Minibinder variants against inhibitor of vertebrate lysozyme

The target was inhibitor of vertebrate lysozyme (Ivy) from Rhizobiaceae.

Target sequence: MAGRRHRGWTVGAVLFGLGLSVLWPLASHAAEPVLSGNFLPAIVASSEPHRAALEALIKGRPGLPPWVRNMIRQPRYVALASTRVETGGVAMQLFTACEAGRCDESRISVLFSEDGKRAVARIVDRKLGEKLLGDPSAEELGALLR

Starting binder sequence: GVTYLSEDEFLEIADKLSKELIRRGIAEPDDVVLVDVKPFLENGVVYITAIVKSDKGVKFIRAAFKDNRFEIEVLQ

Modelled complex:
Amino acid sequence: MAGRRHRGWTVGAVLFGLGLSVLWPLASHAAEPVLSGNFLPAIVASSEPHRAALEALIKGRPGLPPWVRNMIRQPRYVALASTRVETGGVAMQLFTACEAGRCDESRISVLFSEDGKRAVARIVDRKLGEKLLGDPSAEELGALLR
Amino acid sequence: GVTYLSEDEFLEIADKLSKELIRRGIAEPDDVVLVDVKPFLENGVVYITAIVKSDKGVKFIRAAFKDNRFEIEVLQ
């Protein structure tokens, strides 16, 4: 067995690897993204929970504008910096985006919880009308209508 | 004096800015435009920063909006 550098390395790596593996899981908790003042395409690109929540709202739904249907994979839209809103005593972040060149004709508002476990949205499109996603509460709908 | 903007006013200003950036050839219609509108008017002026993301790179924009007109500076 030539290359017994591997045997010495393997024994040493096993000892350090076990110690490091224990420490790594304890230190590897992912931080939640900073939503306040951020932008929808940046959050979708950097946060798996928020990306998954938005995808769950839009995937497979009929009657969505194409730019919304494709907004995760091919972001081509105007996005505002988020605003913090209160919904029933729960702090959430409101993200607004609109179709590039047609912001007066097609827009979406997305309301996210900080951890991405709750997402609701409102789409207003001149041709397709209004669509509510995620069953917003009355207070969440009030925030989406701002 | 300082006057705070509504959410509808933020969207309207962002829409107008994105259209003006396209008209001036700074942005293309399919670019991603990130718009941060300062939440207040100061002496009738709204200050805005924006980022235009295209396949050719990123442009940083500083703008001022007054009397339905933009003063625009490309910082890149």

All structures and binding effects described here were computed, not measured.

The L34A mutant underperformed the starting sequence in silico. Leu34, on the binder's first strand, had rested against the target's Phe39 and Pro41, whereas alanine reached only Phe39. The binder shifted, separating its Glu7 from target Arg146 and its Val35 side chain from target Leu80. The larger hydrophobic side chain probably helped to seat the strand.

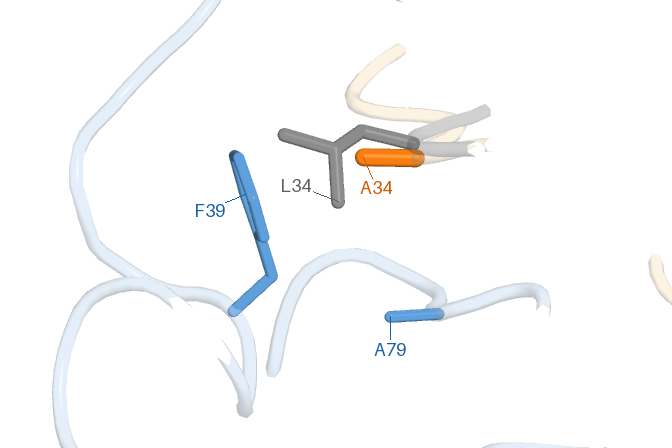
L34A near target Phe39 and Ala79, with the old side chain in gray, the new one in orange and target residues in blue. Each close-up shows one of several predicted models, with close polar atoms joined by dashes; the discussion ignores those that don't recur across predictions.

With V33P, predicted binding was far weaker. The backbone of binder Val33 had hydrogen-bonded to that of target Tyr77 and Ala79, pairing the first strand with the target. The mutant could not be placed reliably. Proline lacks an amide hydrogen and restricts backbone shape, so it probably disrupted this pairing.

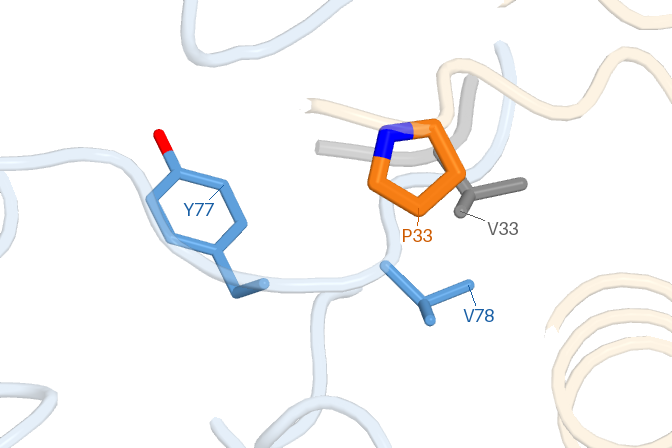
V33P beside target Tyr77 and Val78.

The combination of D15H and V35N was computed to be strongly unfavorable. Asp15, on the binder's first helix, had touched target Cys103, while binder Val35 had lain against target Leu80 and formed backbone hydrogen bonds with Ala79 and Ala81. No dependable complex emerged. A polar asparagine may have suited Leu80 poorly, but the two substitutions could not be judged separately.

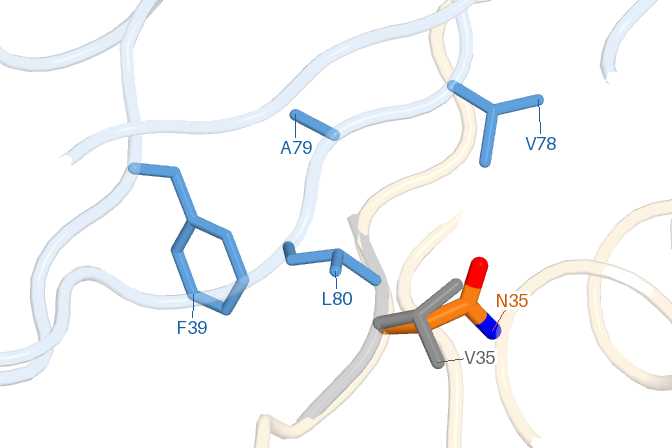
V35N among target Phe39, Val78, Ala79 and Leu80.

Predicted affinity fell sharply with D36S. Asp36, on the binder's first strand, had been in contact with target Ala81. With the smaller, uncharged serine, the binding geometry became uncertain, and that modest contact did not explain so large a loss.

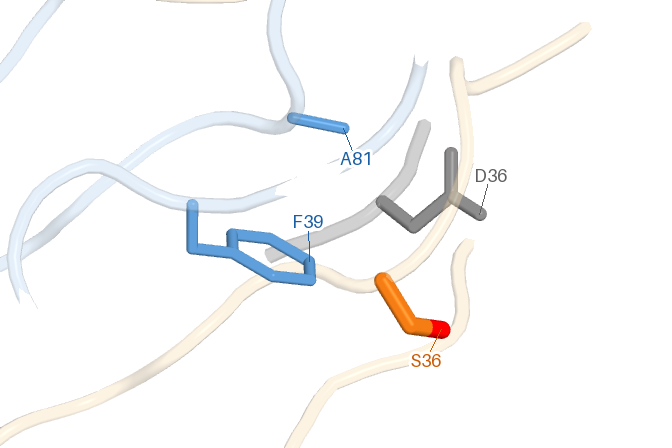
D36S overlaid on the earlier design's pose, near target Phe39 and Ala81.

A mutant carrying K19R and V33A underperformed by a wide margin in silico. Lys19, on the binder's first helix, had met target Gly101, and binder Val33 had taken part in the strand pairing. The mutant had no well-defined bound position. Alanine favors strands less than valine does and may have loosened the pairing, although the arginine could also have contributed.

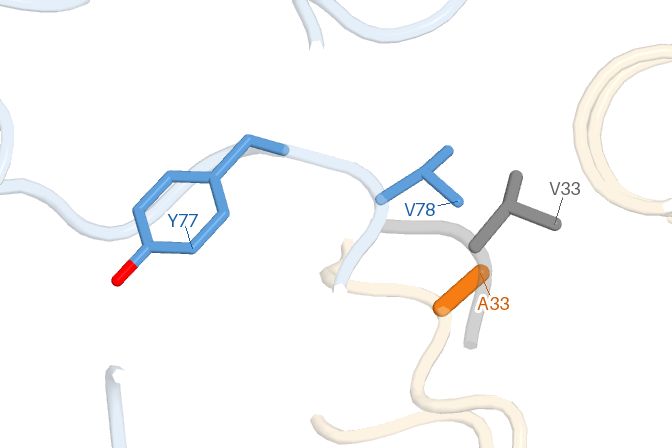
V33A next to target Tyr77 and Val78.

D36Y made predicted binding much weaker. An aromatic ring replaced the binder's aspartate beside target Ala81, and the complex could no longer be modelled with confidence. Since both a small and a large neutral residue fared poorly, the charge or particular shape of aspartate seemed to matter.

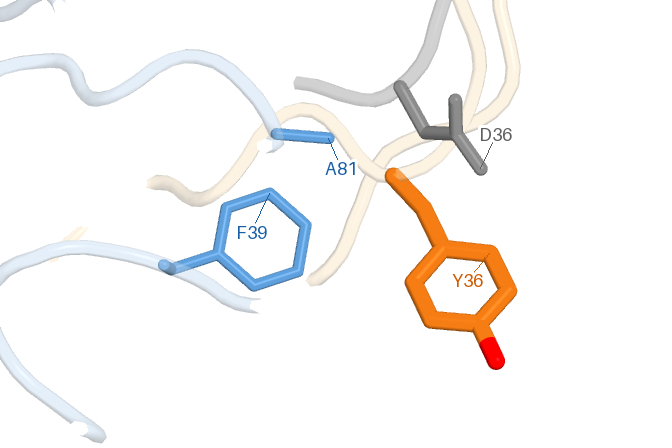
D36Y with target Phe39 and Ala81.

Together, E7W and K19R were computed to be highly unfavorable. On the binder's first helix, Glu7 had contacted target Arg146 and Lys19 had contacted target Gly101. No trustworthy arrangement was found for the mutant. Replacing an acid beside arginine with a bulky ring was a plausible cause, but K19R appeared in both this pair and the earlier one and was never tested alone.

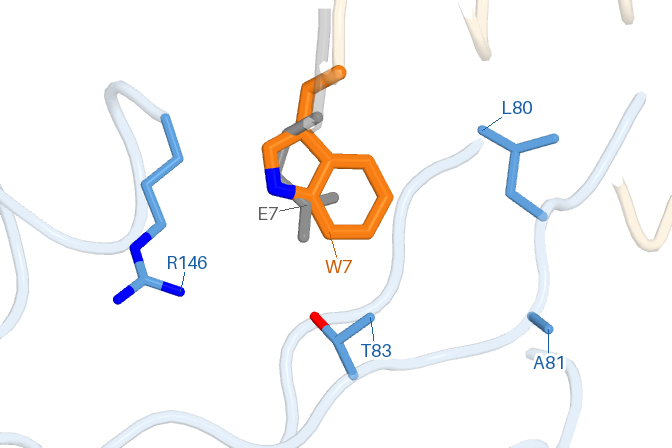
E7W near target Leu80, Ala81, Thr83 and Arg146.

With V32T, predicted affinity rose. Val32, on the binder's first strand, had leaned on target Pro75. Threonine instead hydrogen-bonded to the backbone of Pro75 and touched target Pro41. It keeps valine's strand-favoring branched shape while adding a hydroxyl, which probably suited the accessible backbone of this target loop. This mutant became the parent sequence.

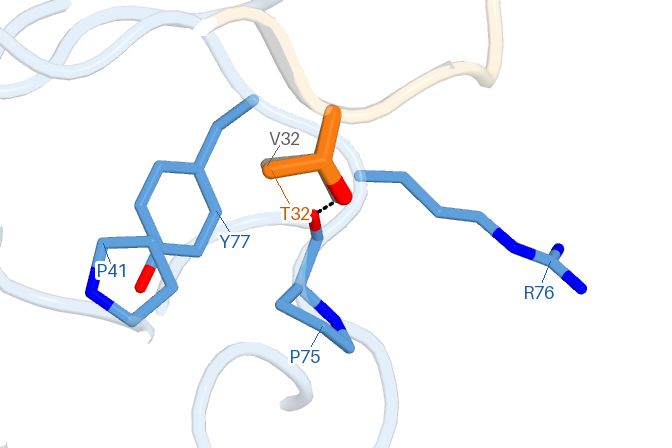
V32T among target Pro41, Pro75, Arg76 and Tyr77.

D15E underperformed the new parent sequence in silico. Binder Asp15 had sat against target Cys103, close to the negative charge of Asp104. Glutamate kept the Cys103 contact, reached Asp104 and hydrogen-bonded to its backbone. Pressing one acid against another may have cost more than the new bond returned.

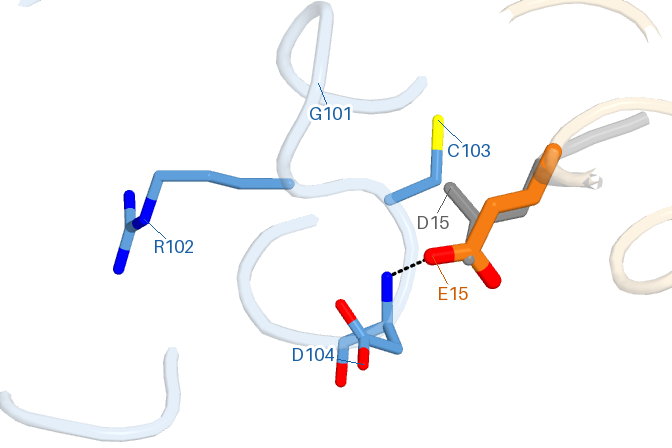
D15E beside target Gly101, Arg102, Cys103 and Asp104.

Predicted binding was far stronger with F10K. Phe10, on the binder's first helix, had only grazed target Leu80, whereas lysine settled against it. A hydrogen bond between binder Glu7 and target Thr96 was lost. Lysine's flexible hydrocarbon stem may have fitted the leucine better than a rigid ring while leaving its charge in solvent, though the contacts hardly accounted for the size of the gain. F10K joined V32T in the parent sequence.

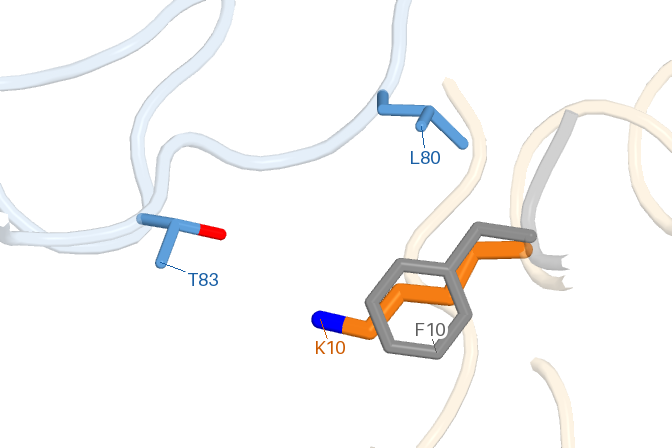
F10K with target Leu80 and Thr83.

The pair F40R and Y47P was computed to be favorable. Binder position 40 lay in a loop and position 47 on the second strand, and neither made lasting contact with the target before or after. Elsewhere, binder Glu7 regained its hydrogen bond to target Thr96. The effect was presumably indirect, perhaps through the binder's own fold, and could not be assigned to either substitution. Both were carried forward.

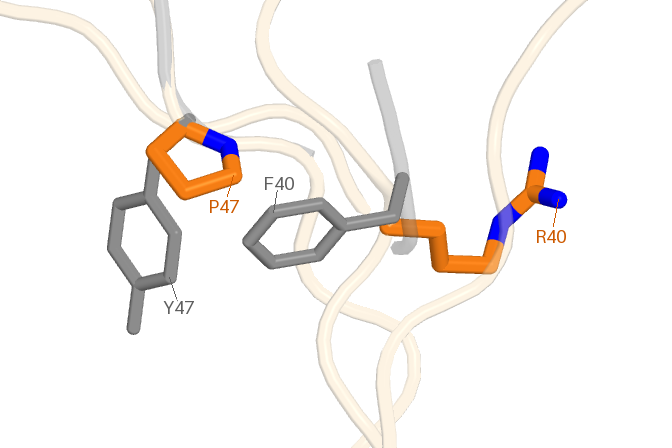
F40R and Y47P, with no target residue near enough to be drawn.

F60A left predicted affinity essentially unchanged. Phe60, on the binder's third strand, had brushed target Pro33, and alanine made no persistent contact. The ring apparently added little to the interface, and the parent sequence was kept.

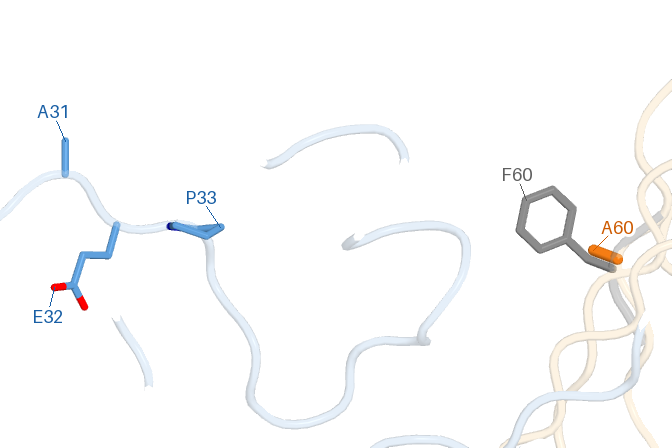
F60A near target Ala31, Glu32 and Pro33.

The D15S mutant performed about as well as the parent sequence in silico. Serine preserved the contact with target Cys103 and removed the like charge near Asp104. The binder moved, bringing its Leu11 onto Cys103 and drawing its Lys19 away from target Gly101. These gains and losses may have cancelled, and the substitution was not retained.

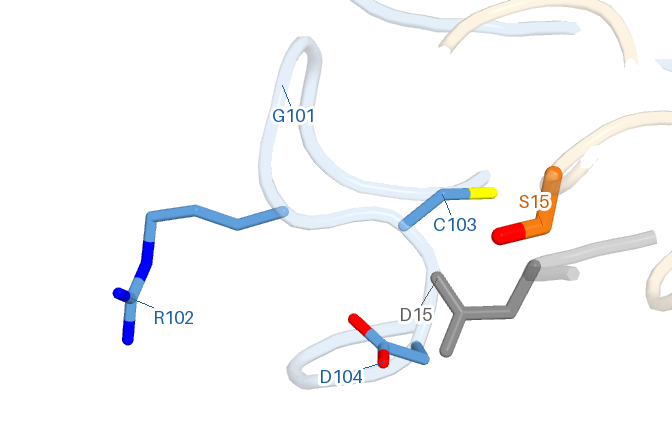
D15S beside target Gly101, Arg102, Cys103 and Asp104.

When L11W and L34Y were combined, predicted affinity fell steeply. Leu11, on the binder's first helix, had nestled among target Leu80, Thr96, Cys98 and Arg107, and tryptophan extended this to Val78, Ala97 and Cys103. Binder Tyr34 kept target Phe39 and Pro41 and added Ala42. However, binder Glu7 lost target Leu94 and Thr96, and binder Lys10 lost Leu80. One or both larger rings probably displaced that part of the helix, so broader local contact came at the expense of overall fit.

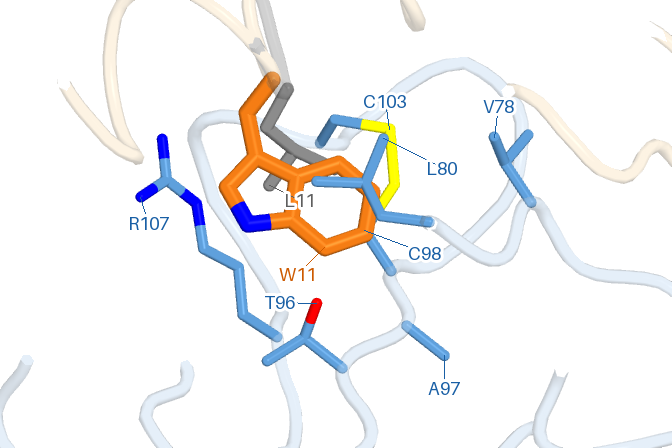
L11W among target Val78, Leu80, Thr96, Ala97, Cys98, Cys103 and Arg107.

D8E was computed to be roughly neutral. Asp8, on the binder's first helix, had formed a salt bridge with target Arg107, while the longer glutamate only skimmed Arg107 and Arg146. The bridge appeared dispensable, at least with a negative charge still nearby. The parent sequence stayed as it was.

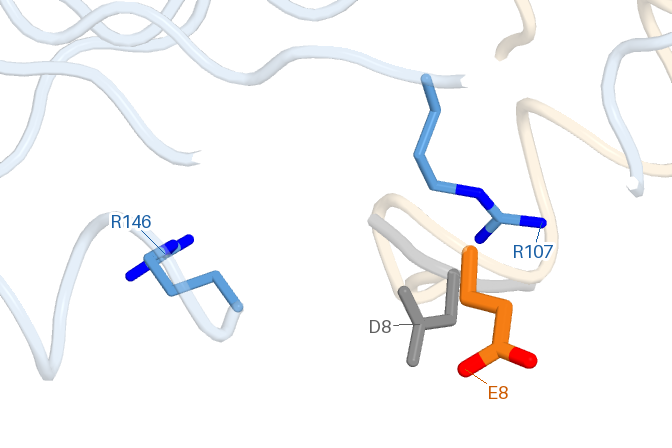
D8E with target Arg107 and Arg146.

Predicted binding held steady with F60L, which was not adopted. Leucine made the same glancing contact with target Pro33 as the binder's phenylalanine had. Together with the alanine mutant, this suggested that side-chain size mattered little here.

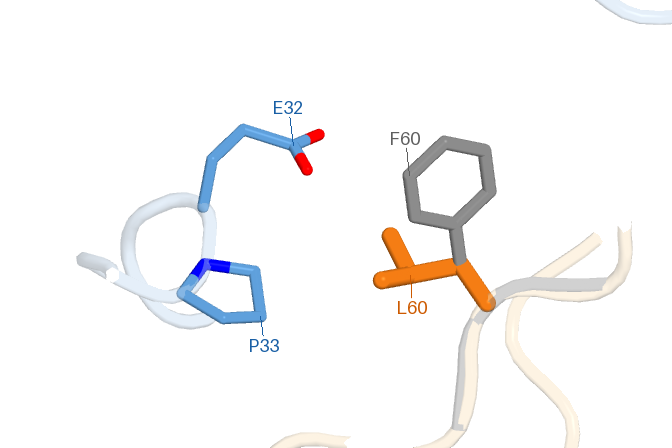
F60L near target Glu32 and Pro33.

The mutant with E7T and V37W greatly underperformed the parent sequence in silico. Binder Glu7 had contacted target Leu94 and Arg146 and hydrogen-bonded to Thr96, whereas the shorter threonine made only a hydrogen bond to the Arg146 backbone. On the binder's first strand, Trp37 pressed against target Leu80, which valine had scarcely reached, and binder Asp15 gained a hydrogen bond to the backbone of target Cys103. The loss could have come from giving up glutamate's reach and charge, from crowding at Leu80, or from both.

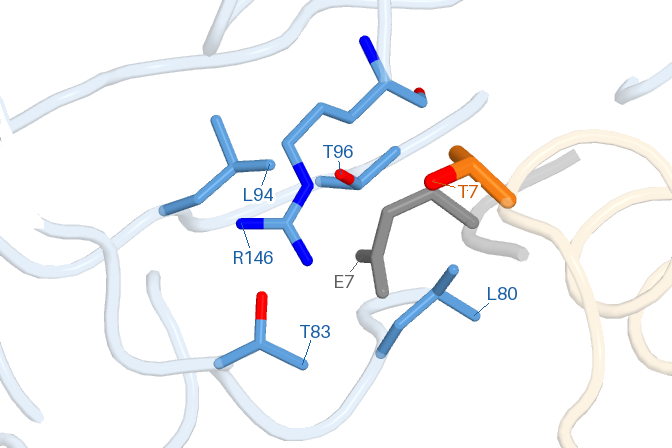
E7T among target Leu80, Thr83, Leu94, Thr96 and Arg146.

D30Q made no appreciable difference to predicted affinity. Asp30, in a binder loop, had lain against target Arg76, and neutral glutamine touched it only lightly. Neither the charge nor the close contact seemed necessary, and the substitution was not carried forward.

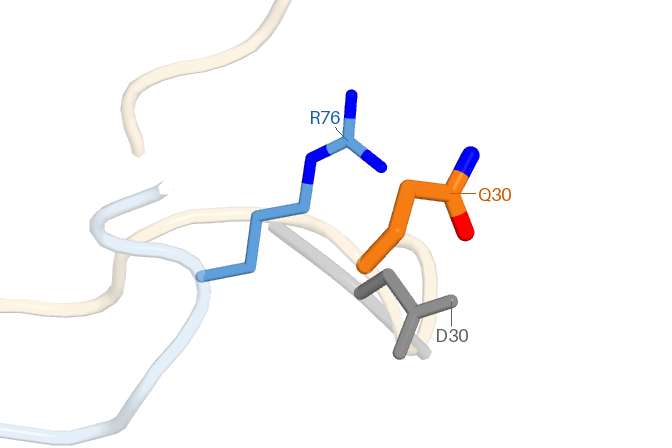
D30Q beside target Arg76.

With D8S, predicted binding remained comparable to that of the parent sequence. Serine gave up the binder's salt bridge to target Arg107 and made only marginal contact with Arg107 and Arg146. As the charge was now gone too, this position appeared not to need an acid. The parent sequence was retained.

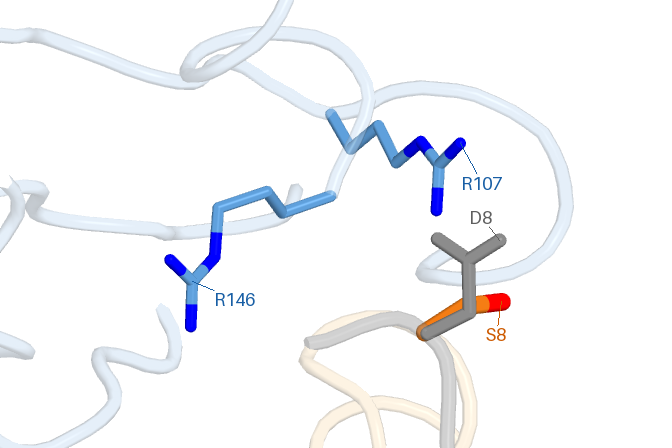
D8S with target Arg107 and Arg146.

The best design in the series carried V32T, F10K, F40R and Y47P. Its predicted binding was far stronger than that of the starting sequence, and its interface was modelled with confidence.

Final binder sequence: GVTYLSEDEKLEIADKLSKELIRRGIAEPDDTVLVDVKPRLENGVVPITAIVKSDKGVKFIRAAFKDNRFEIEVLQ

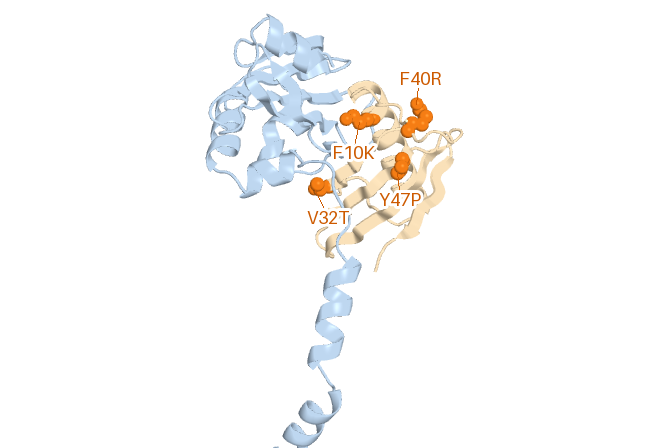
The whole final complex, with the target in pale blue, the binder in pale orange and the side chains that differ from the start as orange spheres.

Overall, the predictions favored a binder that paired one strand with the target's backbone at Tyr77, Ala79 and Ala81 and laid a helix alongside. Binder Val33 and Val35 supplied the pairing, and strand-favoring residues looked safest there. Around them, the preferred side chains were threonine at position 32 for the backbone of target Pro75, leucine at 34 for target Phe39 and Pro41, and aspartate at 36. In the final model, binder Asp36 touched target Leu35 and Ala81 and hydrogen-bonded to Ser36. Binder Lys38 bonded to the backbone of target Val34, and binder Thr49 met target Pro33 and Leu35, though neither position was varied.

On the helix, the predictions favored lysine over phenylalanine at position 10, against target Leu80. They also supported keeping binder Leu11 against the target's Leu80, Thr96, Cys98 and Arg107, and binder Glu7 within reach of target Thr96 and Arg146, although that evidence came from paired substitutions. Away from the interface, binder Arg40 and Pro47 were favored as a pair, while positions 8, 30 and 60 tolerated every replacement tried.

The predictions argued against proline in the binder's pairing strand, alanine at 34, serine or tyrosine at 36, and a longer acid at 15 near target Asp104. Every mutant that introduced a large aromatic residue at the interface was computed to bind far more weakly, even where the ring itself gained contacts.